# Reshaping a minibinder against a DNA polymerase beta domain

The target was a DNA polymerase beta domain protein region from Natranaerobiales.

Target sequence: MEVKKICEILSDYFSKEEKVACVYLFGSTVNDDVKKNNDIDVAILFEENCSSFNRFDKRLEYASKLEDIFQKEVDVVNLESCDLYFIRQVMLNNILVLEKNRDRRVSFEVKQRKLFFDMKHLYDRYYDQMLKRLERGEEDG

Starting binder sequence: MRELFDRRFAAAERLIARVKNPEAKRILEKLLSEQEREVYSKHVDAAENDPSALTISRARSSLGEVESIAREALNQ

Every structure and change in binding described here was computed, not measured.

## Mutant 1

The starting binder, serving as the template, received Lys42→Arg, His43→Val, Ala47→Val and Ile56→Val. Lys42 had formed a salt bridge with target Glu73, and His43 a hydrogen bond to target Asp75. Ala47 had grazed target Leu134, while Ile56 nestled among target Tyr127, Met130, Leu131 and Leu134.

The mutant was predicted to be strongly affinity-lowering and was discarded. No reliable bound arrangement emerged. Valine cannot supply histidine's hydrogen bond and fills less space than isoleucine, either of which may have mattered.

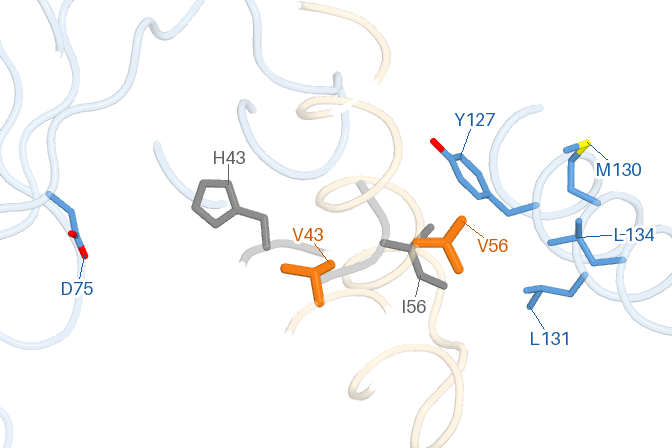
Ile56→Val and His43→Val near target Asp75, Tyr127 and Met130, with old side chains gray, new ones orange and target residues blue. Dashes in these pictures mark polar contacts in a single prediction; the text goes by what most predictions agree on, which may be fewer bonds.

## Mutant 2

The replacements were His43→Arg, Pro51→Val, Ala53→Ile and Ser57→Arg. His43 had bonded to target Asp75, Pro51 had touched target Leu131, and Ala53 target Tyr85. Ser57 had fitted against target Asp83, Tyr85, Phe86 and Tyr127.

The predicted outcome was a steep decline in binding, so the template stayed. The mutant could not be placed with confidence; larger side chains at binder positions 53 and 57 may have crowded the interface.

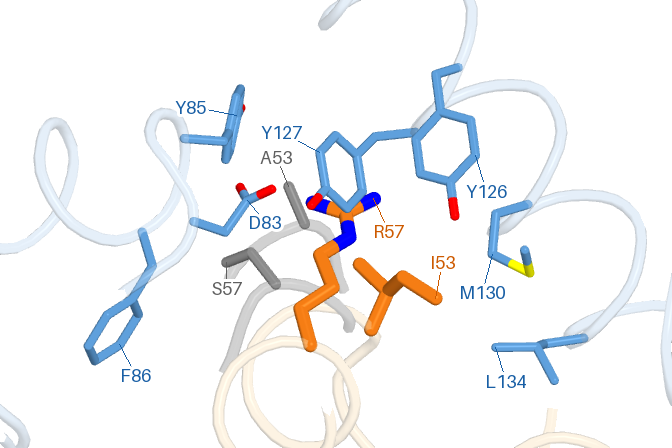
Ser57→Arg and Ala53→Ile, overlaid on the template's pose, near target Asp83, Tyr85 and Phe86.

## Mutant 3

This mutant combined Glu36→Gln, Ala53→Pro, Arg60→Phe and Ser68→Ala. Glu36 had paired with target Arg59 and touched target Leu60, and Ala53 had met target Tyr85. Arg60 had paired with target Asp83 and hydrogen-bonded to target Tyr126. Ser68 had no lasting partner.

Against the target, these made for a better predicted binder, which became the template. Gln36 and Pro53 retained the packing, Phe60 only grazed target Asp83, and the salt bridges at positions 36 and 60 disappeared. The contacts did not explain the gain, although proline may have steadied the start of binder helix 4.

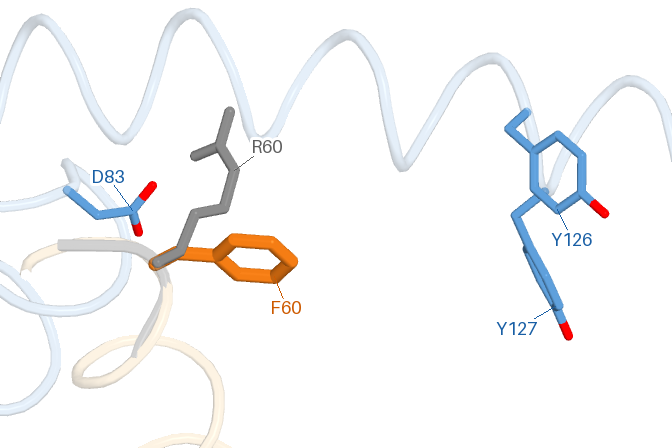
Arg60→Phe beside target Asp83, Tyr126 and Tyr127.

## Mutant 4

Next came Ile27→Val, Ser57→Asp and Glu65→Leu. Ile27 had rested on target Phe53 and Phe56, and Ser57 on target Tyr85 and Phe86. Glu65 had touched target Phe56 and paired with target Arg59.

Relative to the template, the mutant was expected to bind far worse and was dropped. Its placement was uncertain. Leucine cannot form a salt bridge, and the new aspartate may have repelled target Asp83.

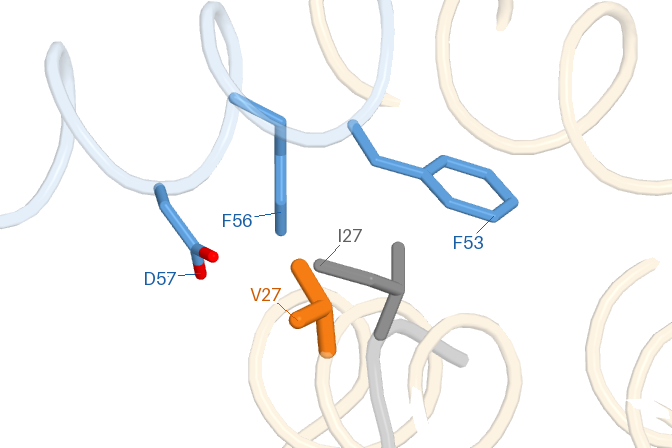
Ile27→Val, overlaid on the template's pose, near target Phe53 and Phe56.

## Mutant 5

Gln36→Arg, Glu65→Arg and Glu72→Lys made the binder more positive. Gln36 had contacted target Leu60, Glu65 target Phe56 and Arg59, and Glu72 target Phe53.

In predicted binding, the advantage went to the template by a wide margin. No dependable complex was found. Repulsion between binder Arg65 and target Arg59 was a plausible contributor.

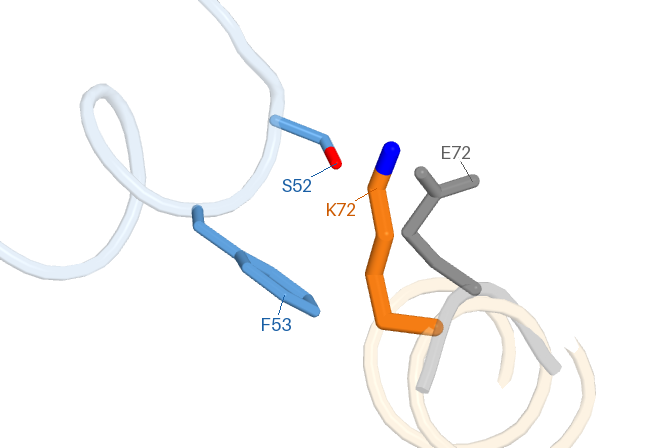
Glu72→Lys, overlaid on the template's pose, near target Ser52 and Phe53.

## Mutant 6

Binder helix 4 received Ser61→Tyr, Glu65→His and Ala73→Asp. Ser61 had touched target Cys82 and hydrogen-bonded to the backbone of target Asp83. Glu65 had engaged target Phe56 and Arg59, and Ala73 had brushed target Phe53.

The combination was computed to lower affinity sharply and was set aside. With no trustworthy structure, the cause was uncertain, but tyrosine may have been too large for a site so near the target backbone.

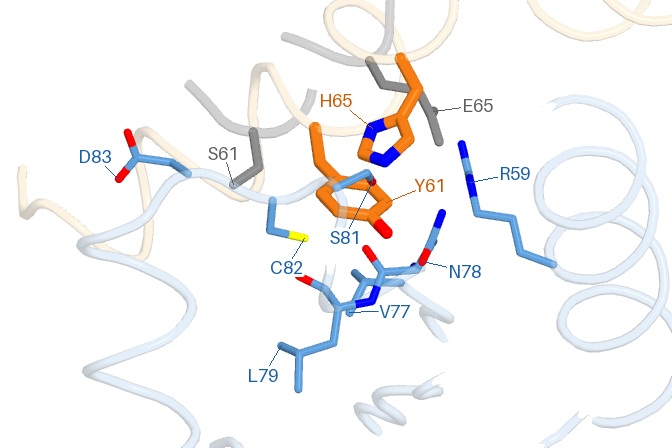
Ser61→Tyr and Glu65→His, overlaid on the template's pose, near target Arg59, Cys82 and Asp83.

## Mutant 7

The binder acquired Tyr40→Phe, Arg58→Val, Phe60→Leu and Ala73→Asp. Arg58 had bridged target Asp41 and Asp75 while lying against target Phe26 and Phe86. The other residues had made only glancing contacts.

The outcome was a large decline in predicted binding, leaving the template unchanged. No convincing pose emerged. A short, uncharged valine probably could not stand in for arginine between acidic and aromatic neighbours.

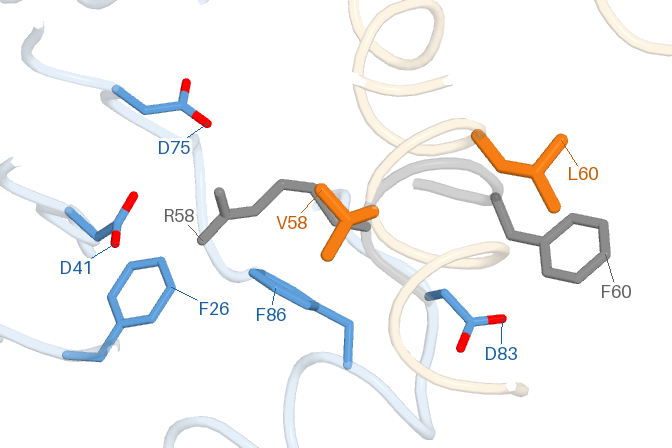
Arg58→Val and Phe60→Leu, overlaid on the template's pose, near target Asp41, Asp75 and Asp83.

## Mutant 8

Leu4→Arg altered binder helix 1, and Asp50→Ser the loop before helix 4. Neither old residue had touched the target consistently.

The pair made for a better binder in the prediction and was carried into the template. Arg4 hydrogen-bonded to target Tyr126, Ser50 remained unengaged, and binder Gln36 loosened from target Leu60. Arginine's long reach may have helped, although neither replacement was tested alone.

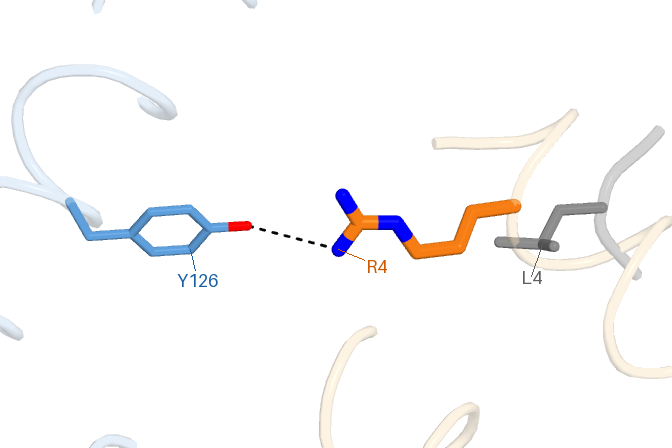
Leu4→Arg beside target Tyr126.

## Mutant 9

This mutant carried Asn49→His, Arg58→Trp and Phe60→Val. Asn49 had no regular partner. Arg58 had paired with target Asp75 and touched target Val77 and Phe86, while Phe60 in this template lay against target Tyr126, Tyr127 and Met130.

Relative to the template, it was expected to bind worse and was not kept. His49 stayed free, and Val60 made only faint contacts. Trp58 covered target Phe26, Asp41, Asp75, Val77 and Phe86, but broader packing apparently could not offset the lost charge pairing and the smaller residue at binder position 60.

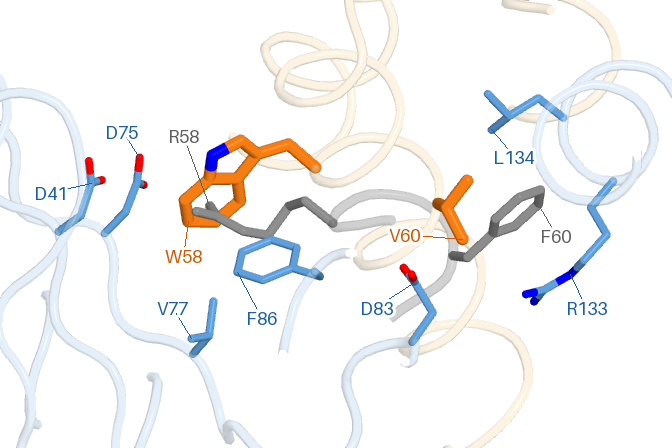
Arg58→Trp and Phe60→Val near target Asp41, Asp75, Asp83 and Phe86.

## Mutant 10

Ser62→Tyr, Ile69→Val and Arg71→Glu all fell in binder helix 4. Only Ile69 had made steady contact, with target Phe56.

The predicted binding comparison heavily favored the template, which was retained. Tyr62 skimmed target Arg59, Val69 touched target Ser52, Phe53 and Phe56, and Glu71 found no partner. These contacts did not explain so large a loss; the charge reversal may have acted indirectly.

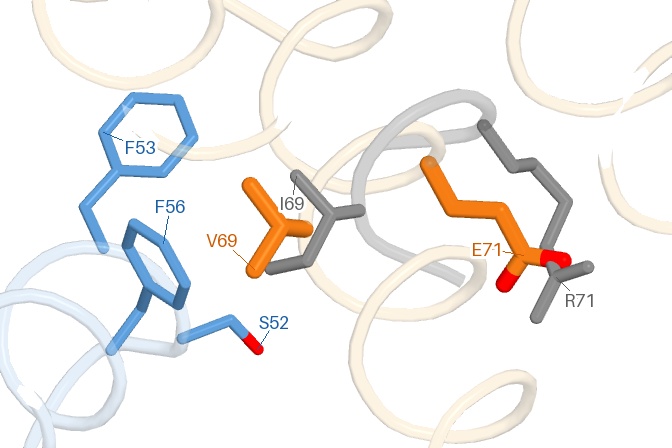
Ile69→Val and Arg71→Glu with target Ser52, Phe53 and Phe56.

## Mutant 11

The replacements were Leu31→Phe, Gln36→Glu, Arg58→Val and Ser61→His. Leu31 had leaned on target Phe56, and Gln36 had grazed target Arg59 and Leu60. Arg58 had engaged target Asp75, Val77 and Phe86, and Ser61 target Cys82 and Asp83.

The set was predicted to be severely affinity-lowering and was rejected. Its binding geometry was unresolved. Losing the arginine's charge and enlarging closely fitted side chains could both have contributed.

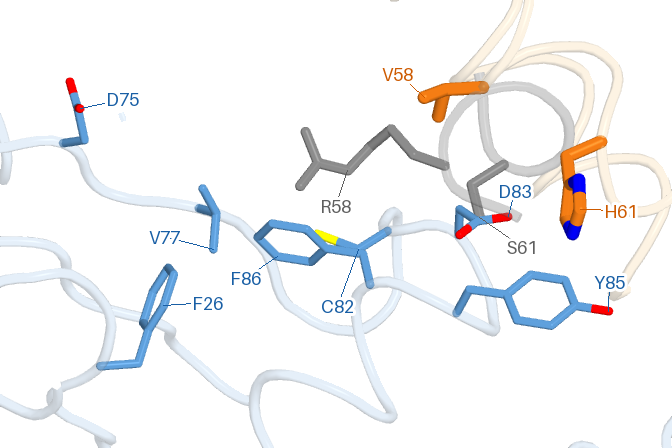
Arg58→Val and Ser61→His near target Asp75, Cys82, Asp83 and Phe86.

## Mutant 12

Binder helix 2 received Glu23→Met and Leu31→Phe. Glu23 had lain against target Phe53, and Leu31 against target Phe56.

The modelled outcome was a large drop in binding, and the template stood. No credible complex resulted. Phenylalanine may have been too bulky beside target Phe56: a hydrophobic patch still needs a matching shape.

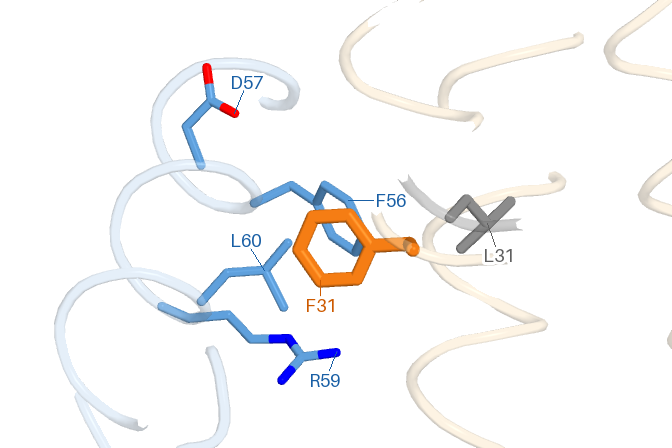
Leu31→Phe, overlaid on the template's pose, near target Phe56 and Leu60.

## Mutant 13

Phe60→Arg restored a starting residue, alongside Ile69→Met. Phe60 had contacted target Tyr126, Tyr127 and Met130, and Ile69 target Phe56.

Together they made for a much worse predicted binder and were not adopted. Arg60 regained its salt bridge to target Asp83 but lacked the ring's packing. Met69 reached target Ser52, Phe53 and Phe56, while binder Ile27 lost target Phe56. The salt bridge apparently did not compensate for the disturbed packing.

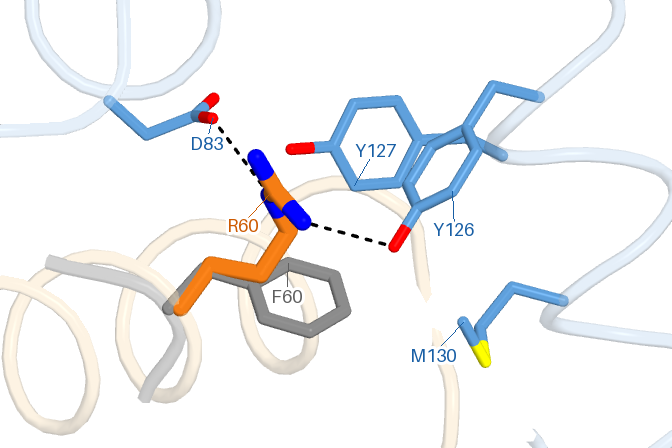
Phe60→Arg among target Asp83, Tyr126, Tyr127 and Met130.

## Mutant 14

This mutant combined Leu31→Val, Glu48→Ser, Leu54→Tyr and Arg58→Lys. Leu31 had touched target Phe56, Glu48 had brushed target Leu134, and Leu54 had met target Phe86. Arg58 had engaged target Asp75, Val77 and Phe86.

It was expected to bind far more weakly than the template and was dropped. Ser48 lacked a partner, yet Val31 kept its contact, Tyr54 touched target Phe26 and Phe86, and Lys58 paired with target Asp41 and Asp75. Packing lost by binder Glu23 and Pro51 offered only a partial explanation.

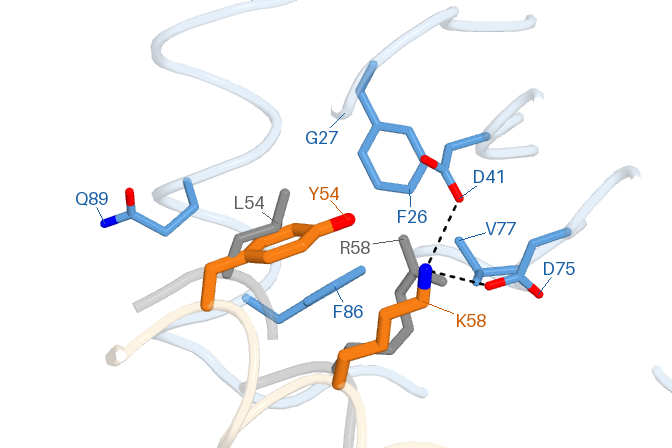
Arg58→Lys and Leu54→Tyr near target Phe26, Asp41, Asp75 and Phe86.

## Mutant 15

Next were Arg4→Leu, Asn21→Asp, His43→Tyr and Phe60→Leu. Arg4 had bonded to target Tyr126, Asn21 had been free, and His43 had grazed target Asp75. Phe60 had rested on target Tyr126, Tyr127 and Met130.

The template kept its place with a large advantage in predicted binding. None of the new residues held a steady contact, the binder shifted, and its Arg26 lost a salt bridge to target Asp57. Releasing the contacts around target Tyr126 may have unsettled the pose.

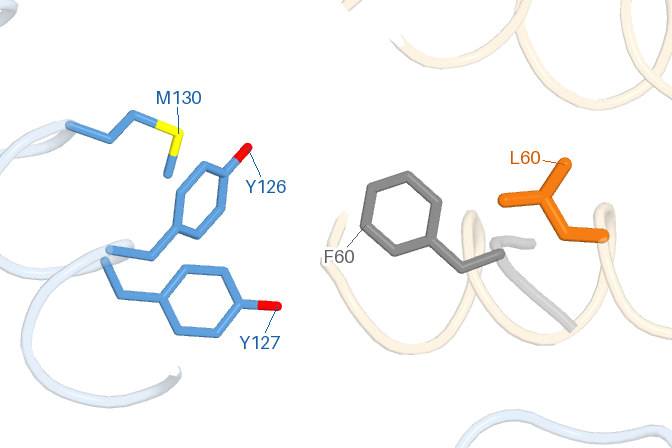
Phe60→Leu with target Tyr126, Tyr127 and Met130.

## Mutant 16

Val19→Ser, in a binder loop, accompanied Ser62→Tyr and Ile69→Val. Of the old residues, only Ile69 had a steady partner, target Phe56.

The mutant was predicted to be affinity-enhancing and became the template. The pose shifted, with Tyr62 lying against target Arg59 and Val77, and Val69 against target Ser52, Phe53 and Phe56. Binder Gln35 gained a hydrogen bond to the backbone of target Leu60, while Ser19 stayed unengaged.

Mutant 10 had shared the same template and both helix 4 replacements. The contrast suggested that Arg71→Glu had been harmful, that Val19→Ser helped indirectly, or both.

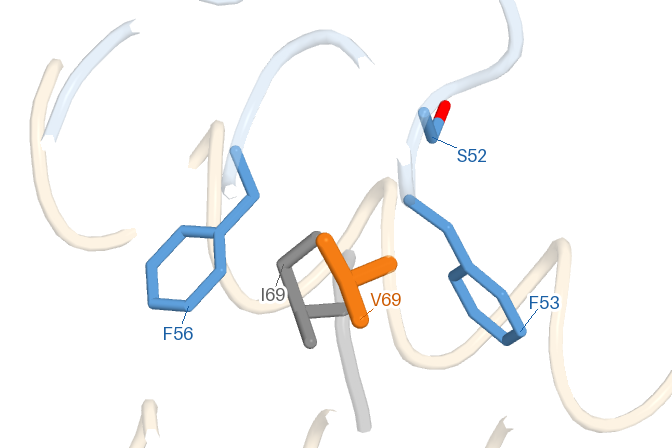
Ile69→Val beside target Ser52, Phe53 and Phe56.

## Mutant 17

The binder received Arg26→His, Leu54→Arg, Ser57→Glu and Glu65→Leu. Arg26 had paired with target Asp57, and Glu65 with target Arg59. Leu54 had touched target Phe86 and Gln89, and Ser57 target Asp83, Tyr85 and Phe86.

The outcome was a steep fall in computed binding, so the template remained. No reliable placement was found, plausibly because the replacements removed salt bridges while pushing charges against the target's aromatic rings.

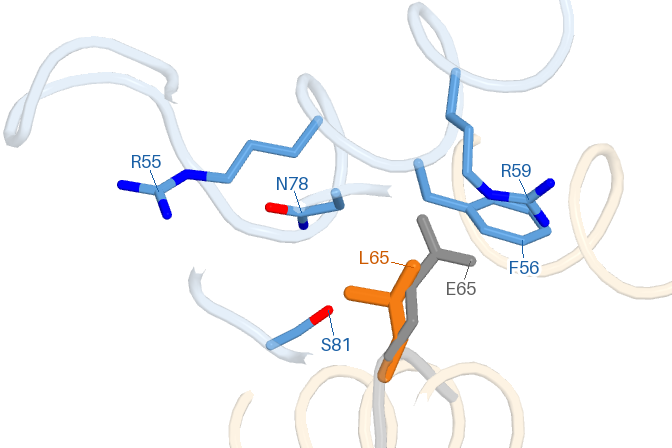
Glu65→Leu, overlaid on the template's pose, near target Phe56 and Arg59.

## Mutant 18

Ile27→His was paired with Ile56→Val. Ile27 had sat against target Phe53 and Phe56, and Ile56 against target Tyr127.

These made for a worse predicted binder and were left behind. His27 kept target Phe53 and hydrogen-bonded to target Asp57 but lost target Phe56, while Val56 only skimmed the surface. The new polar bond probably did not repay the lost hydrophobic packing.

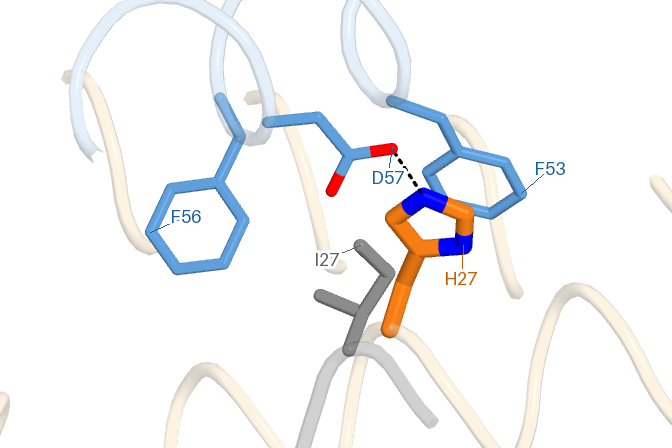
Ile27→His beside target Phe53, Phe56 and Asp57.

## Mutant 19

The replacements were Lys42→Asn, Ala68→Gln and Val69→Gln. Lys42 had formed salt bridges with target Asp39, Glu73 and Asp75. Ala68 had grazed target Ser52, and Val69 had touched target Ser52, Phe53 and Phe56.

Relative to the template, the mutant was expected to bind far worse and was discarded. Asn42 lost the acidic cluster, and Gln68 added little. Gln69 hydrogen-bonded to target Ser52 and kept target Phe56 but left target Phe53. Both lost charge pairing and added polarity beside aromatic rings may have hurt.

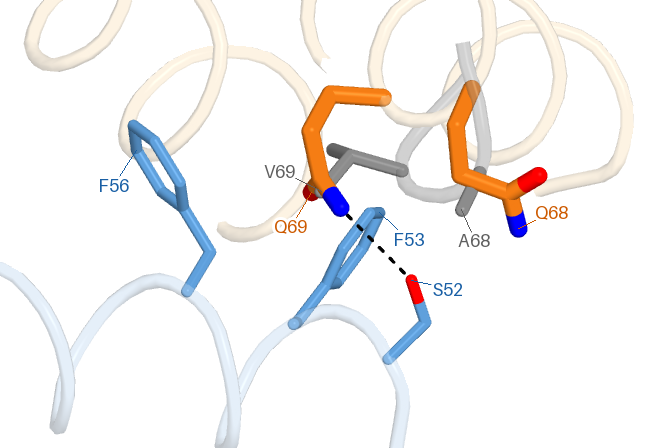
Val69→Gln and Ala68→Gln near target Ser52, Phe53 and Phe56.

## The resulting design

Mutant 16 was the best overall and was predicted to bind far better than the starting binder. It carried Leu4→Arg, Val19→Ser, Glu36→Gln, Asp50→Ser, Ala53→Pro, Arg60→Phe, Ser62→Tyr, Ser68→Ala and Ile69→Val.

Final sequence: MRERFDRRFAAAERLIARSKNPEAKRILEKLLSEQQREVYSKHVDAAENSPSPLTISRAFSYLGEVEAVAREALNQ

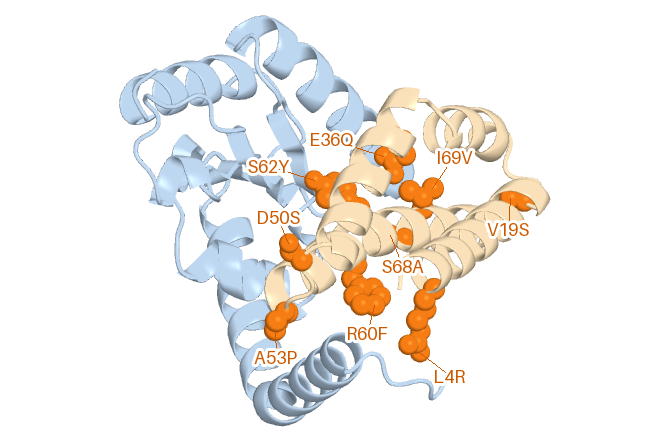
The final complex, with the target pale blue, the binder pale orange and side chains that differ from the start as orange spheres.

## What this target wants from a binder

Because replacements always came in groups, preferences at single positions remained inferences. Around target Phe53 and Phe56, the predictions favored aliphatic side chains, supplied by binder Ile27, Leu31 and Val69. Binder Pro53, Leu54 and Ile56 similarly covered target Tyr85, Phe86 and Tyr127. Small residues, binder Ser57 and Ser61, suited the close approach to target Cys82 and Asp83.

The predictions also favored complementary charges: binder Arg58 and Lys42 at the acidic cluster around target Asp75, binder Arg26 and Lys30 at target Asp57, and binder Glu65 at target Arg59. Binder Tyr62 added packing beside that last pair. Every mutant that replaced binder Phe60 fared worse, although its contacts varied between models.

The predictions disfavored mutants with bulk or charge at binder positions 57 and 61, a shorter side chain at 56, polar residues at 27 or 69, or any tested substitute for Leu31, Arg58 or Glu65.